# Antibody variants against a plant lipid transfer protein family member

The target was a bifunctional inhibitor/plant lipid transfer protein/seed storage helical domain-containing protein from Mesangiospermae.

Target sequence: MTSKLQTLMWVVFLVTLGEALKPGLSQACPTSYYSALMQLLPCRQAVGPFSPLPPSEACCVVVKSLGQPCLCSIINGPPISGVDRSMAMLLPAKCAANFGPCTPEA

Starting antibody Fv, numbered sequentially along each chain: VH: QVQLVQSGAEVKKPGSSVKVSCKASGDTKLIEVASWVRQAPGQGLEWMGGINLINGKANYAPKFQDTVTITADKSTNTVYMEMRSLRSEDTAVYYCASHFFDLKERKLKQPWGQGTLVTVSS VL: QSALTQPASVSGSPGQSITISCTGTSSDVEEYGYLSWYQQHPGKAPKLMIFDVSKRPSGVSNRFSGSKSGNTASLTISGLQVEDEADYYCSSYNTEKKTVVFGGGTKLTVL

In silico complex, binder last:
């Protein structure tokens, strides 16, 4: 029951974000920006504002495959429901991705 | 290894305030979340609130929203919990705890402080 | 009131297995799997025994295991030892309320 609510909330967010996305943002990702967001669903448990959970292995595979330009454009982009930007910025380090942290915009 | 050391026991009168500190020491200064949990004598654990130490935002259990303030001073690696308008029912041991992912060991860490007894009596 | 319900006490003999239940709502137990178990000996701070429903932190004996079915999580202690006598709490992060809740606690007695 609650799994369906979480998935619905992510789907609604992703559909809304897709309508608002600027064309330039999609070029930072190896696939479309929307597709990259869908691949990041396994990370949702690790990026809540008070979440006690480390990122799963599935999450970290996606983080590494998307790369820094794509991941950082998503994290620094429009707010995502249920995602704390500060916690999301820790994903590359927590996943041992071989790229530097995302720099927040001043 | 990270250790949380809390300030000493306090005896307070009803209507007053108390501010308990929780200082992190050891190999890491990056604590992602800190929480305050209290335990009245003979009772269970009760979460009071927490603070996200990366962005500085606190969140509170509804029961404590109006009387508790949680803050942090990153320059001293210290988290504070202030409780106002104390009542005798607020007599408890107050624990701080943190959550963080230790990048060196690549493990989740959850250290707890030793607890601070706050006694509220006339 | 706690959103997580635990039995007030359980008991067992050395060498046996026991199970402590923790029942909540779908948002407290089923939806995110953010459930943890803590052990507390008298006069001591709680110690994390299980996180993310079934994962053990470093240094916790494999005699401790966790599982979940529907809205009920379970802590199982196999090969019960006298040192396991303590209070046990489940805890969950409620994503709707953005709060942590504890169960009421279970006193484990080893006879």
């Amino acid at each position: 029951m609650t799994s369906k609510l979480q998935t619905l909330m992510w789907v609604v967010f992703l559909v809304t974000l897709g309508e608002a996305l600027k064309p330039g943002l999609s070029q930072a990702c190896p696939t479309s920006y929307y597709s990259a967001l869908m691949q990041l669903l396994p990370c949702r448990q690790a990026v809540g504002p008070f979440s006690p959970l480390p990122p799963s292995e599935a999450c970290c595979v996606v983080v590494k495959s998307l790369g820094q330009p794509c991941l950082c454009s998503i994290i620094n982009g429009p707010p995502i429901s249920g995602v704390d930007r500060s916690m999301a910025m820790l994903l590359p380090a927590k996943c041992a991705a071989n790229f530097g942290p995302c720099t927040p915009e001043a | 290894q990270v250790q949380l050391v809390q300030s000493g026991a306090e005896v307070k009168k009803p209507g007053s305030s108390v501010k308990v500190s929780c200082k992190a020491s050891g190999d890491t200064k990056l604590i992602e979340v800190a929480s305050w949990v209290r335990q009245a004598p003979g009772q269970g654990l009760e979460w009071m609130g927490g603070i996200n130490l990366i962005n500085g935002k606190a969140n509170y259990a509804p029961k404590f929203q109006d009387t508790v303030t949680i803050t942090a001073d990153k320059s001293t690696n210290t988290v504070y919990m202030e409780m106002r308008s104390l009542r005798s029912e607020d007599t408890a041991v107050y624990y701080c705890a943190s959550h963080f992912f230790d990048l060196k060991e690549r493990k989740l860490k959850q250290p707890w402080g030793q607890g601070t007894l706050v006694t509220v009596s006339s | 009131q706690s959103a997580l319900t635990q039995p007030a006490s359980v008991s067992g003999s050395p060498g046996q297995s026991i199970t402590i239940s923790c029942t909540g709502t779908s948002s407290d137990v089923e939806e995110y799997g953010y459930l943890s178990w803590y052990q507390q000996h008298p006069g001591k701070a709680p110690k994390l025994m299980i996180f993310d429903v079934s994962k053990r932190p470093s240094g916790v004996s494999n005699r401790f295991s966790g599982s979940k079915s529907g809205n009920t999580a379970s802590l199982t202690i196999s090969g019960l030892q006298v040192e396991d006598e303590a209070d046990y709490y489940c805890s969950s992060y409620n994503t709707e309320k953005k709060t942590v809740v504890f169960g009421g606690g279970t006193k484990l007695t080893v006879l």

All structures and binding changes here were computed by a model assessing predicted interfaces, and none was measured.

## 1. Glutamate in place of VL Lys98

Glutamate in place of Lys98, in CDR-L3, improved predicted binding. The lysine had only grazed the target's Phe50, whereas the glutamate packed against both Pro49 and Phe50 in that loop. No salt bridge appeared, so the benefit probably came from closer packing rather than from the new negative charge. This variant became the best design so far.

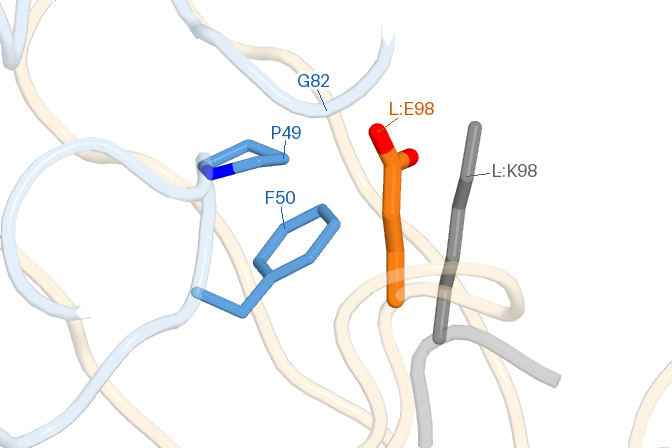
VL position 98, with the old lysine in gray, the new glutamate in orange and target Pro49, Phe50 and Gly82 in blue. Dashes in these pictures mark polar contacts in a single prediction; a bond that most other predictions lack is treated as absent in the text.

## 2. Isoleucine in place of VH Ala58

Predicted binding improved with isoleucine in place of Ala58, in CDR-H2. Neither side chain made more than glancing contact with target Phe50. The difference lay nearby, where VH Asn55 gained a hydrogen bond and packing with Ser86 on a target helix. The bulkier, branched residue may have helped indirectly by adjusting CDR-H2. The swap was carried forward.

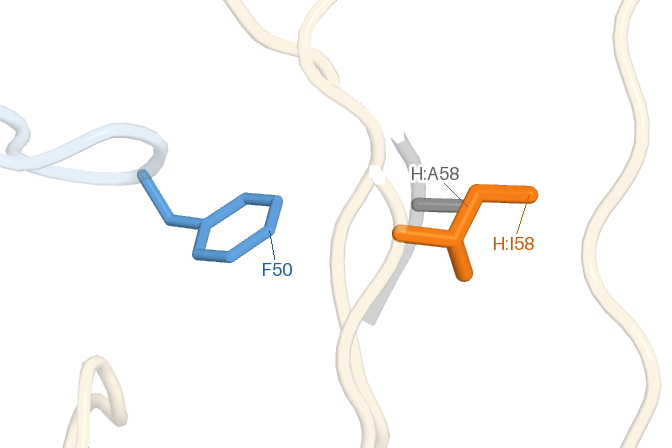
Isoleucine in place of VH Ala58, shown with target Phe50.

## 3. Tyrosine in place of VH His99

Tyrosine in place of His99, in CDR-H3, left predicted binding essentially unchanged. The histidine had hydrogen-bonded to the backbone of target Ser51 and packed on Pro52. Tyrosine kept the Pro52 contact, but bonded to the Leu53 backbone instead and packed against that residue too. This looked like an even trade, and histidine stayed.

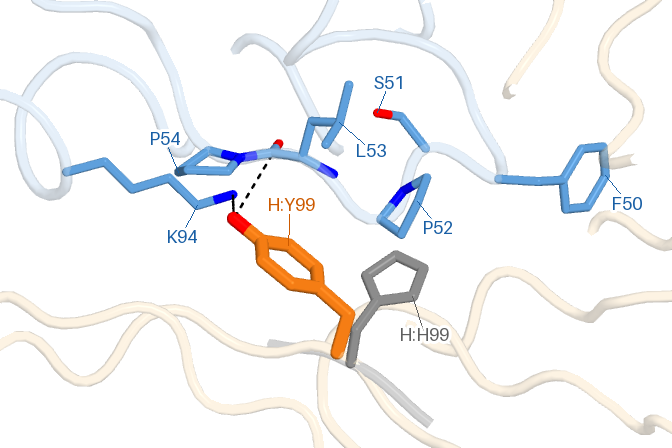
Tyrosine in place of VH His99, with target Phe50 through Pro54 and Lys94.

## 4. Tryptophan in place of VH Gly50

With tryptophan in place of Gly50, in CDR-H2, predicted binding improved. Glycine, having no side chain, had scarcely reached target Phe50, while the broad indole ring packed against it. VH Asn52 also came to pack on Phe50, and VH His99 gained a hydrogen bond to its backbone, although VL Tyr93 lost contact with it.

The tryptophan appeared to fill available space and give the target's aromatic ring a better seat. It joined VL Glu98 and VH Ile58 in the best design so far.

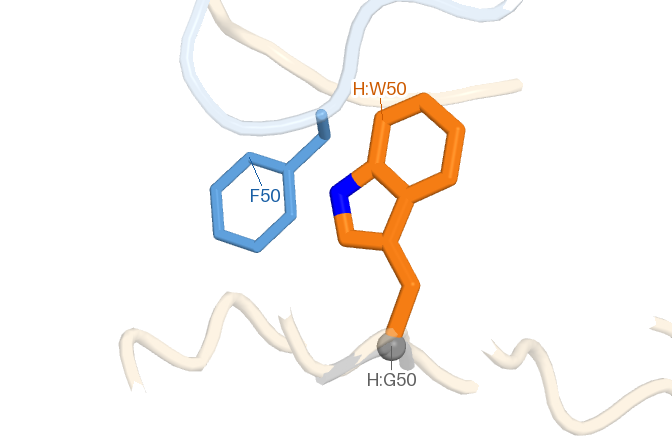
Tryptophan in place of VH Gly50 beside target Phe50, with the old binder laid onto the new pose.

## 5. Tyrosine in place of VH His99, alongside VH Trp50

Tyrosine in place of His99, now on the Trp50 background, reduced predicted binding. Here the histidine had hydrogen-bonded to the backbones of both target Phe50 and Ser51. Tyrosine preserved the Phe50 bond and the packing on Ser51 and Pro52, but lost the Ser51 bond.

In variant 3 it had made up for that loss at Leu53. This time it found no replacement, which may explain why the same swap fared differently. Histidine was retained.

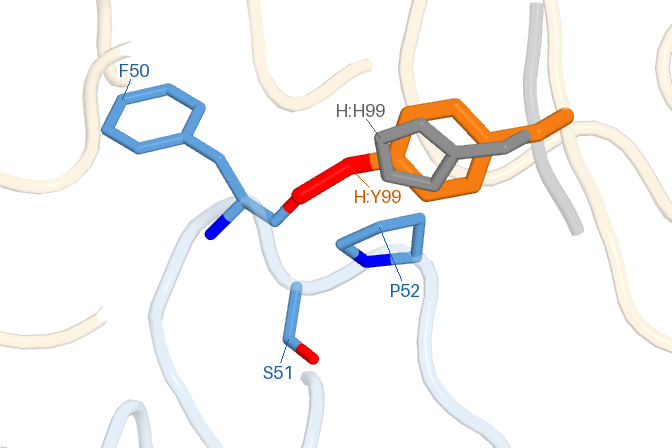
Tyrosine in place of VH His99, with target Phe50, Ser51 and Pro52.

## 6. Isoleucine in place of VH Val33

Predicted binding was reduced by isoleucine in place of Val33, in CDR-H1. Both residues packed on target Phe50, but VH His99 lost its hydrogen bonds to the Phe50 and Ser51 backbones, along with its packing on Ser51. Even one extra carbon seemed enough to nudge the target loop out of register with the histidine. Valine stayed.

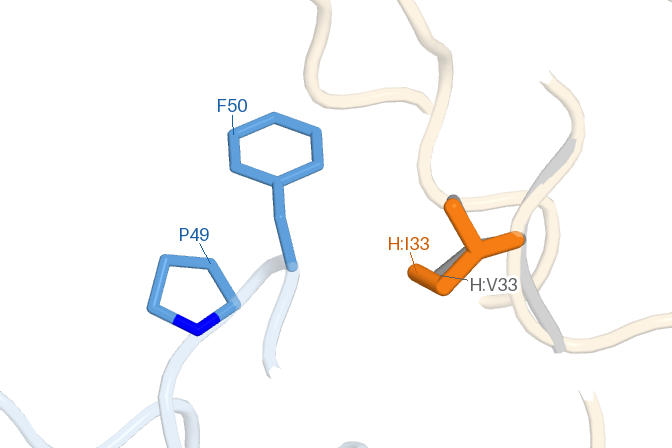
Isoleucine in place of VH Val33, beside target Pro49 and Phe50.

## 7. Phenylalanine in place of VH Leu108

Phenylalanine in place of Leu108, in CDR-H3, made no appreciable difference to predicted binding. Leucine had brushed target Pro52 and Pro54, whereas phenylalanine packed properly on Pro52 alone. Aromatic rings often sit well against proline, but this contact evidently added little, and the swap was not kept.

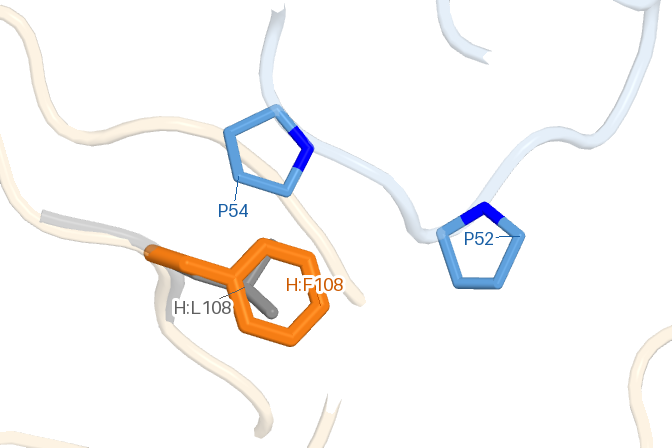
Phenylalanine in place of VH Leu108, near target Pro52 and Pro54.

## 8. Tyrosine in place of VL Glu98

With tyrosine in place of Glu98, predicted binding held about level. The aromatic side chain packed on target Pro49 and Phe50, as glutamate had. That such different residues served equally well supported the idea that this CDR-L3 position needed contact with the loop more than a negative charge. Glutamate remained.

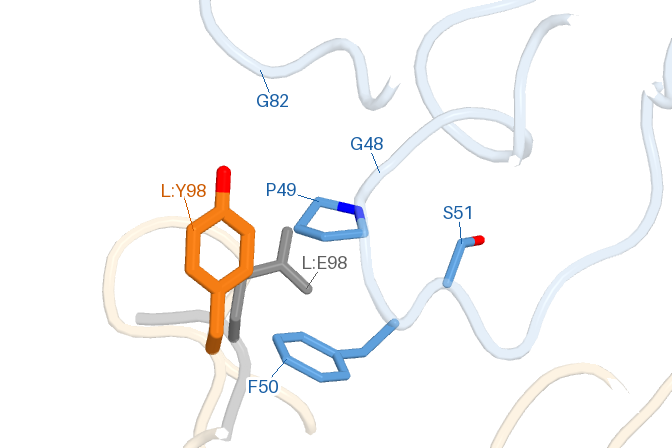
Tyrosine in place of VL Glu98, with target Gly48 through Ser51 and Gly82.

## 9. Leucine in place of VH Ile54

Predicted binding was practically unchanged with leucine in place of Ile54, in CDR-H2. Isoleucine had packed against Ser86 and Leu90 on the target's helical surface, and leucine kept those contacts while also reaching Met87. This largely hydrophobic patch seemed to accept either branching pattern, so the best design so far kept isoleucine.

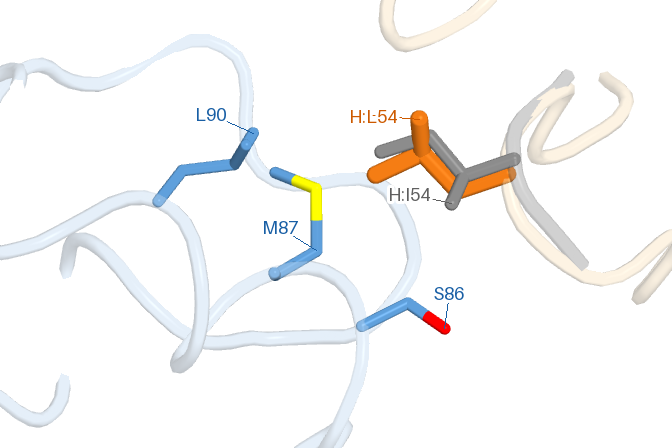
Leucine in place of VH Ile54, against target Ser86, Met87 and Leu90.

## 10. Glutamate in place of VH Ile54

Glutamate in place of Ile54 reduced predicted binding sharply. It still packed on target Ser86 but gave up Leu90, and VH Lys57 lost its packing on Phe50. A carboxylate is costly to strip of water and a poor partner for leucine. Set beside variant 9, this suggested that hydrophobic character was what mattered here. The swap was dropped.

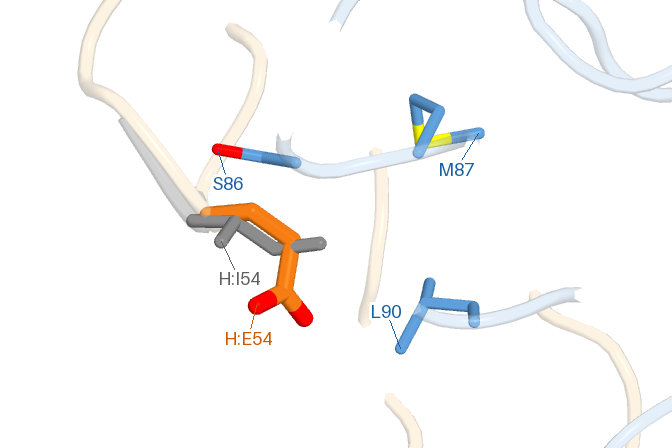
Glutamate in place of VH Ile54, with target Ser86, Met87 and Leu90.

## 11. Tryptophan in place of VL Phe51

Tryptophan in place of Phe51, a framework residue, left predicted binding much as it was. Each ring packed on target Pro54, and the larger one found no additional partner. Phenylalanine apparently covered the proline well enough already, and it was retained.

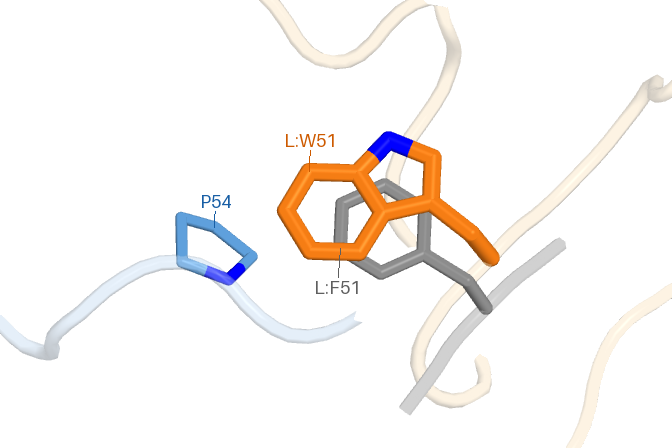
Tryptophan in place of VL Phe51, beside target Pro54.

## 12. Phenylalanine in place of VH Val33

With phenylalanine in place of Val33, predicted binding was greatly reduced. The ring reached beyond valine's partner, target Phe50, to Ser51, Pro52 and Met87. Other VH residues also gained packing: Trp50 on Pro52, Ile54 on Met87 and Asn55 on Asp84. However, VH Glu32 lost its packing on Leu90, VH Asn52 came away from Phe50, and VH His99 lost its bond to the Phe50 backbone.

The added contacts probably reflected crowding rather than a better fit. Both larger residues tried here had disturbed His99, and valine again stayed.

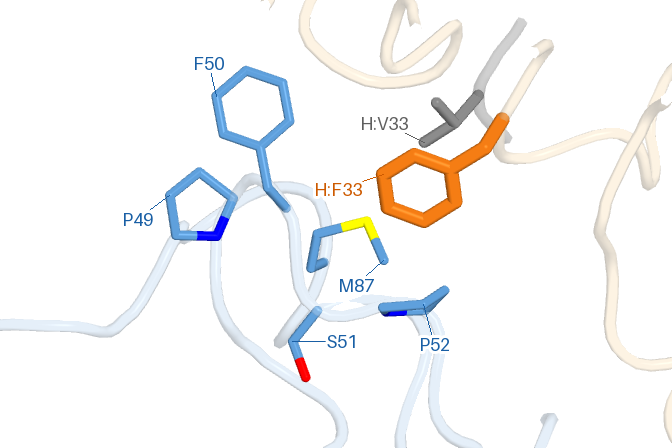
Phenylalanine in place of VH Val33, with target Pro49 through Pro52 and Met87.

## 13. Tyrosine in place of VH Phe101

Predicted binding barely moved with tyrosine in place of Phe101, in CDR-H3. Either ring packed on target Pro54 and Lys94, spanning loop and helix. The added hydroxyl made no hydrogen bond to the target, so the shared ring presumably did the work. Phenylalanine was kept.

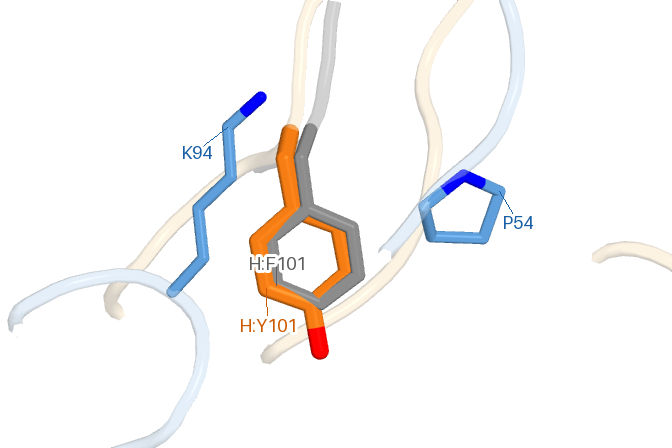
Tyrosine in place of VH Phe101, with target Pro54 and Lys94.

## 14. Tyrosine in place of VH Ile51

Tyrosine in place of Ile51, in CDR-H2, reduced predicted binding. Both residues lay at the very edge of contact with target Phe50, and the contacts did not explain the decline. Tyrosine may have fitted less well within VH itself. The swap was discarded.

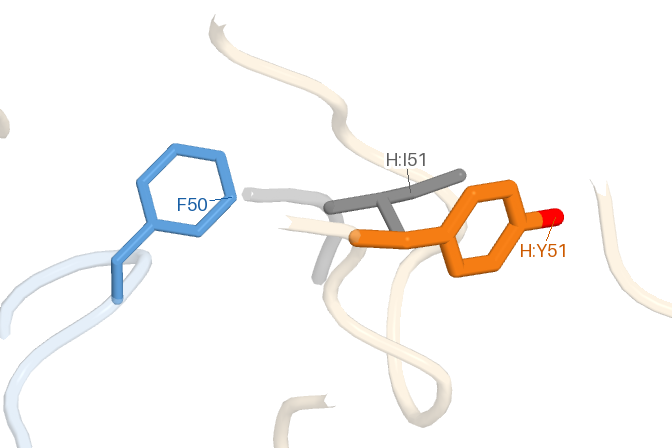
Tyrosine in place of VH Ile51, shown with target Phe50.

## 15. Arginine in place of VL Tyr93

Arginine in place of Tyr93, in CDR-L3, caused a large reduction in predicted binding. Tyrosine had lain against target Ser51, Pro52 and Leu53, but arginine held only Ser51, and the pose shifted. VH His99 lost its bond to the Phe50 backbone, while VL Tyr34 lost packing on Gln45 and VL Glu98 on Pro49. A flexible, charged side chain seemed unable to support this mostly nonpolar stretch as the ring had, and tyrosine stayed.

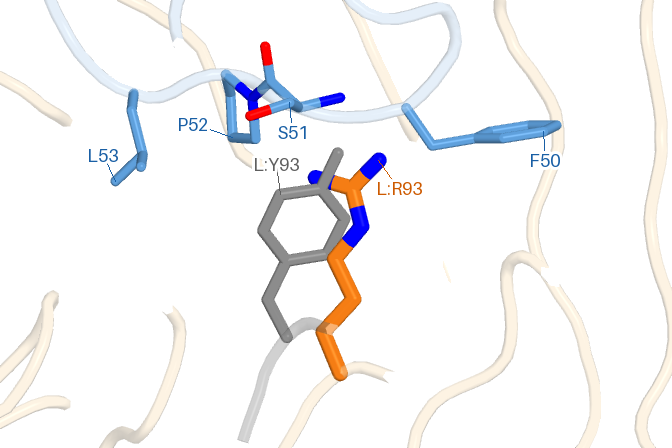
Arginine in place of VL Tyr93, with target Phe50 through Leu53.

## The final design

The best design overall was variant 4, carrying VL Glu98, VH Ile58 and VH Trp50. Its predicted binding was greatly improved over the start, and its interface was modelled with confidence.

Final sequence: VH: QVQLVQSGAEVKKPGSSVKVSCKASGDTKLIEVASWVRQAPGQGLEWMGWINLINGKINYAPKFQDTVTITADKSTNTVYMEMRSLRSEDTAVYYCASHFFDLKERKLKQPWGQGTLVTVSS VL: QSALTQPASVSGSPGQSITISCTGTSSDVEEYGYLSWYQQHPGKAPKLMIFDVSKRPSGVSNRFSGSKSGNTASLTISGLQVEDEADYYCSSYNTEKETVVFGGGTKLTVL

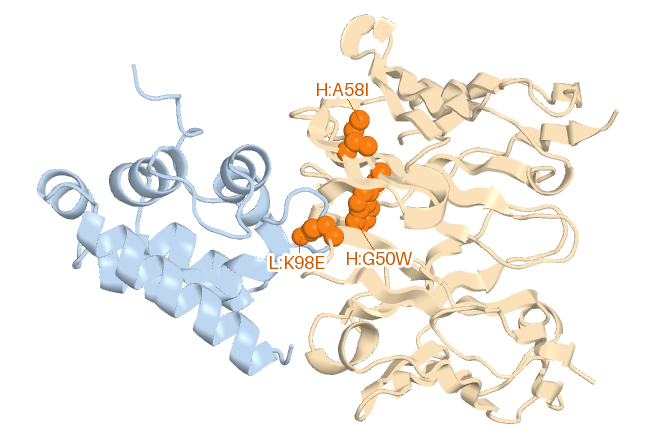
The whole final complex, with the target in pale blue, the antibody in pale orange and side chains that differ from the start as orange spheres.

## What this target wants from a binder

The predictions favored a close fit around the target loop from Pro49 to Pro54, above all at Phe50. That meant tryptophan at VH 50, a compact valine at VH 33, and glutamate or tyrosine at VL 98, with VH His99 bonding to the loop backbone. Aromatic rings at VL 93, VL 51 and VH 101 covered the rest of the loop.

On the helical surface, the predictions favored isoleucine or leucine at VH 54 against Leu90, with isoleucine at VH 58 apparently helping VH Asn55 reach Ser86. Salt bridges from VH Glu32 to Lys94 and VH Lys57 to Asp84 also featured, as did hydrogen bonds from VH Arg106 to the Ala93 and Lys94 backbones, though no swap tested those residues.

The predictions disfavored glutamate at VH 54, arginine at VL 93, extra bulk at VH 33, and tyrosine at VH 51 or, with Trp50 present, at VH 99. Larger side chains at VL 51, VH 101 and VH 108 brought no predicted gain. Added bulk seemed most useful where it filled open space and preserved the hydrogen bonds to the target's backbone.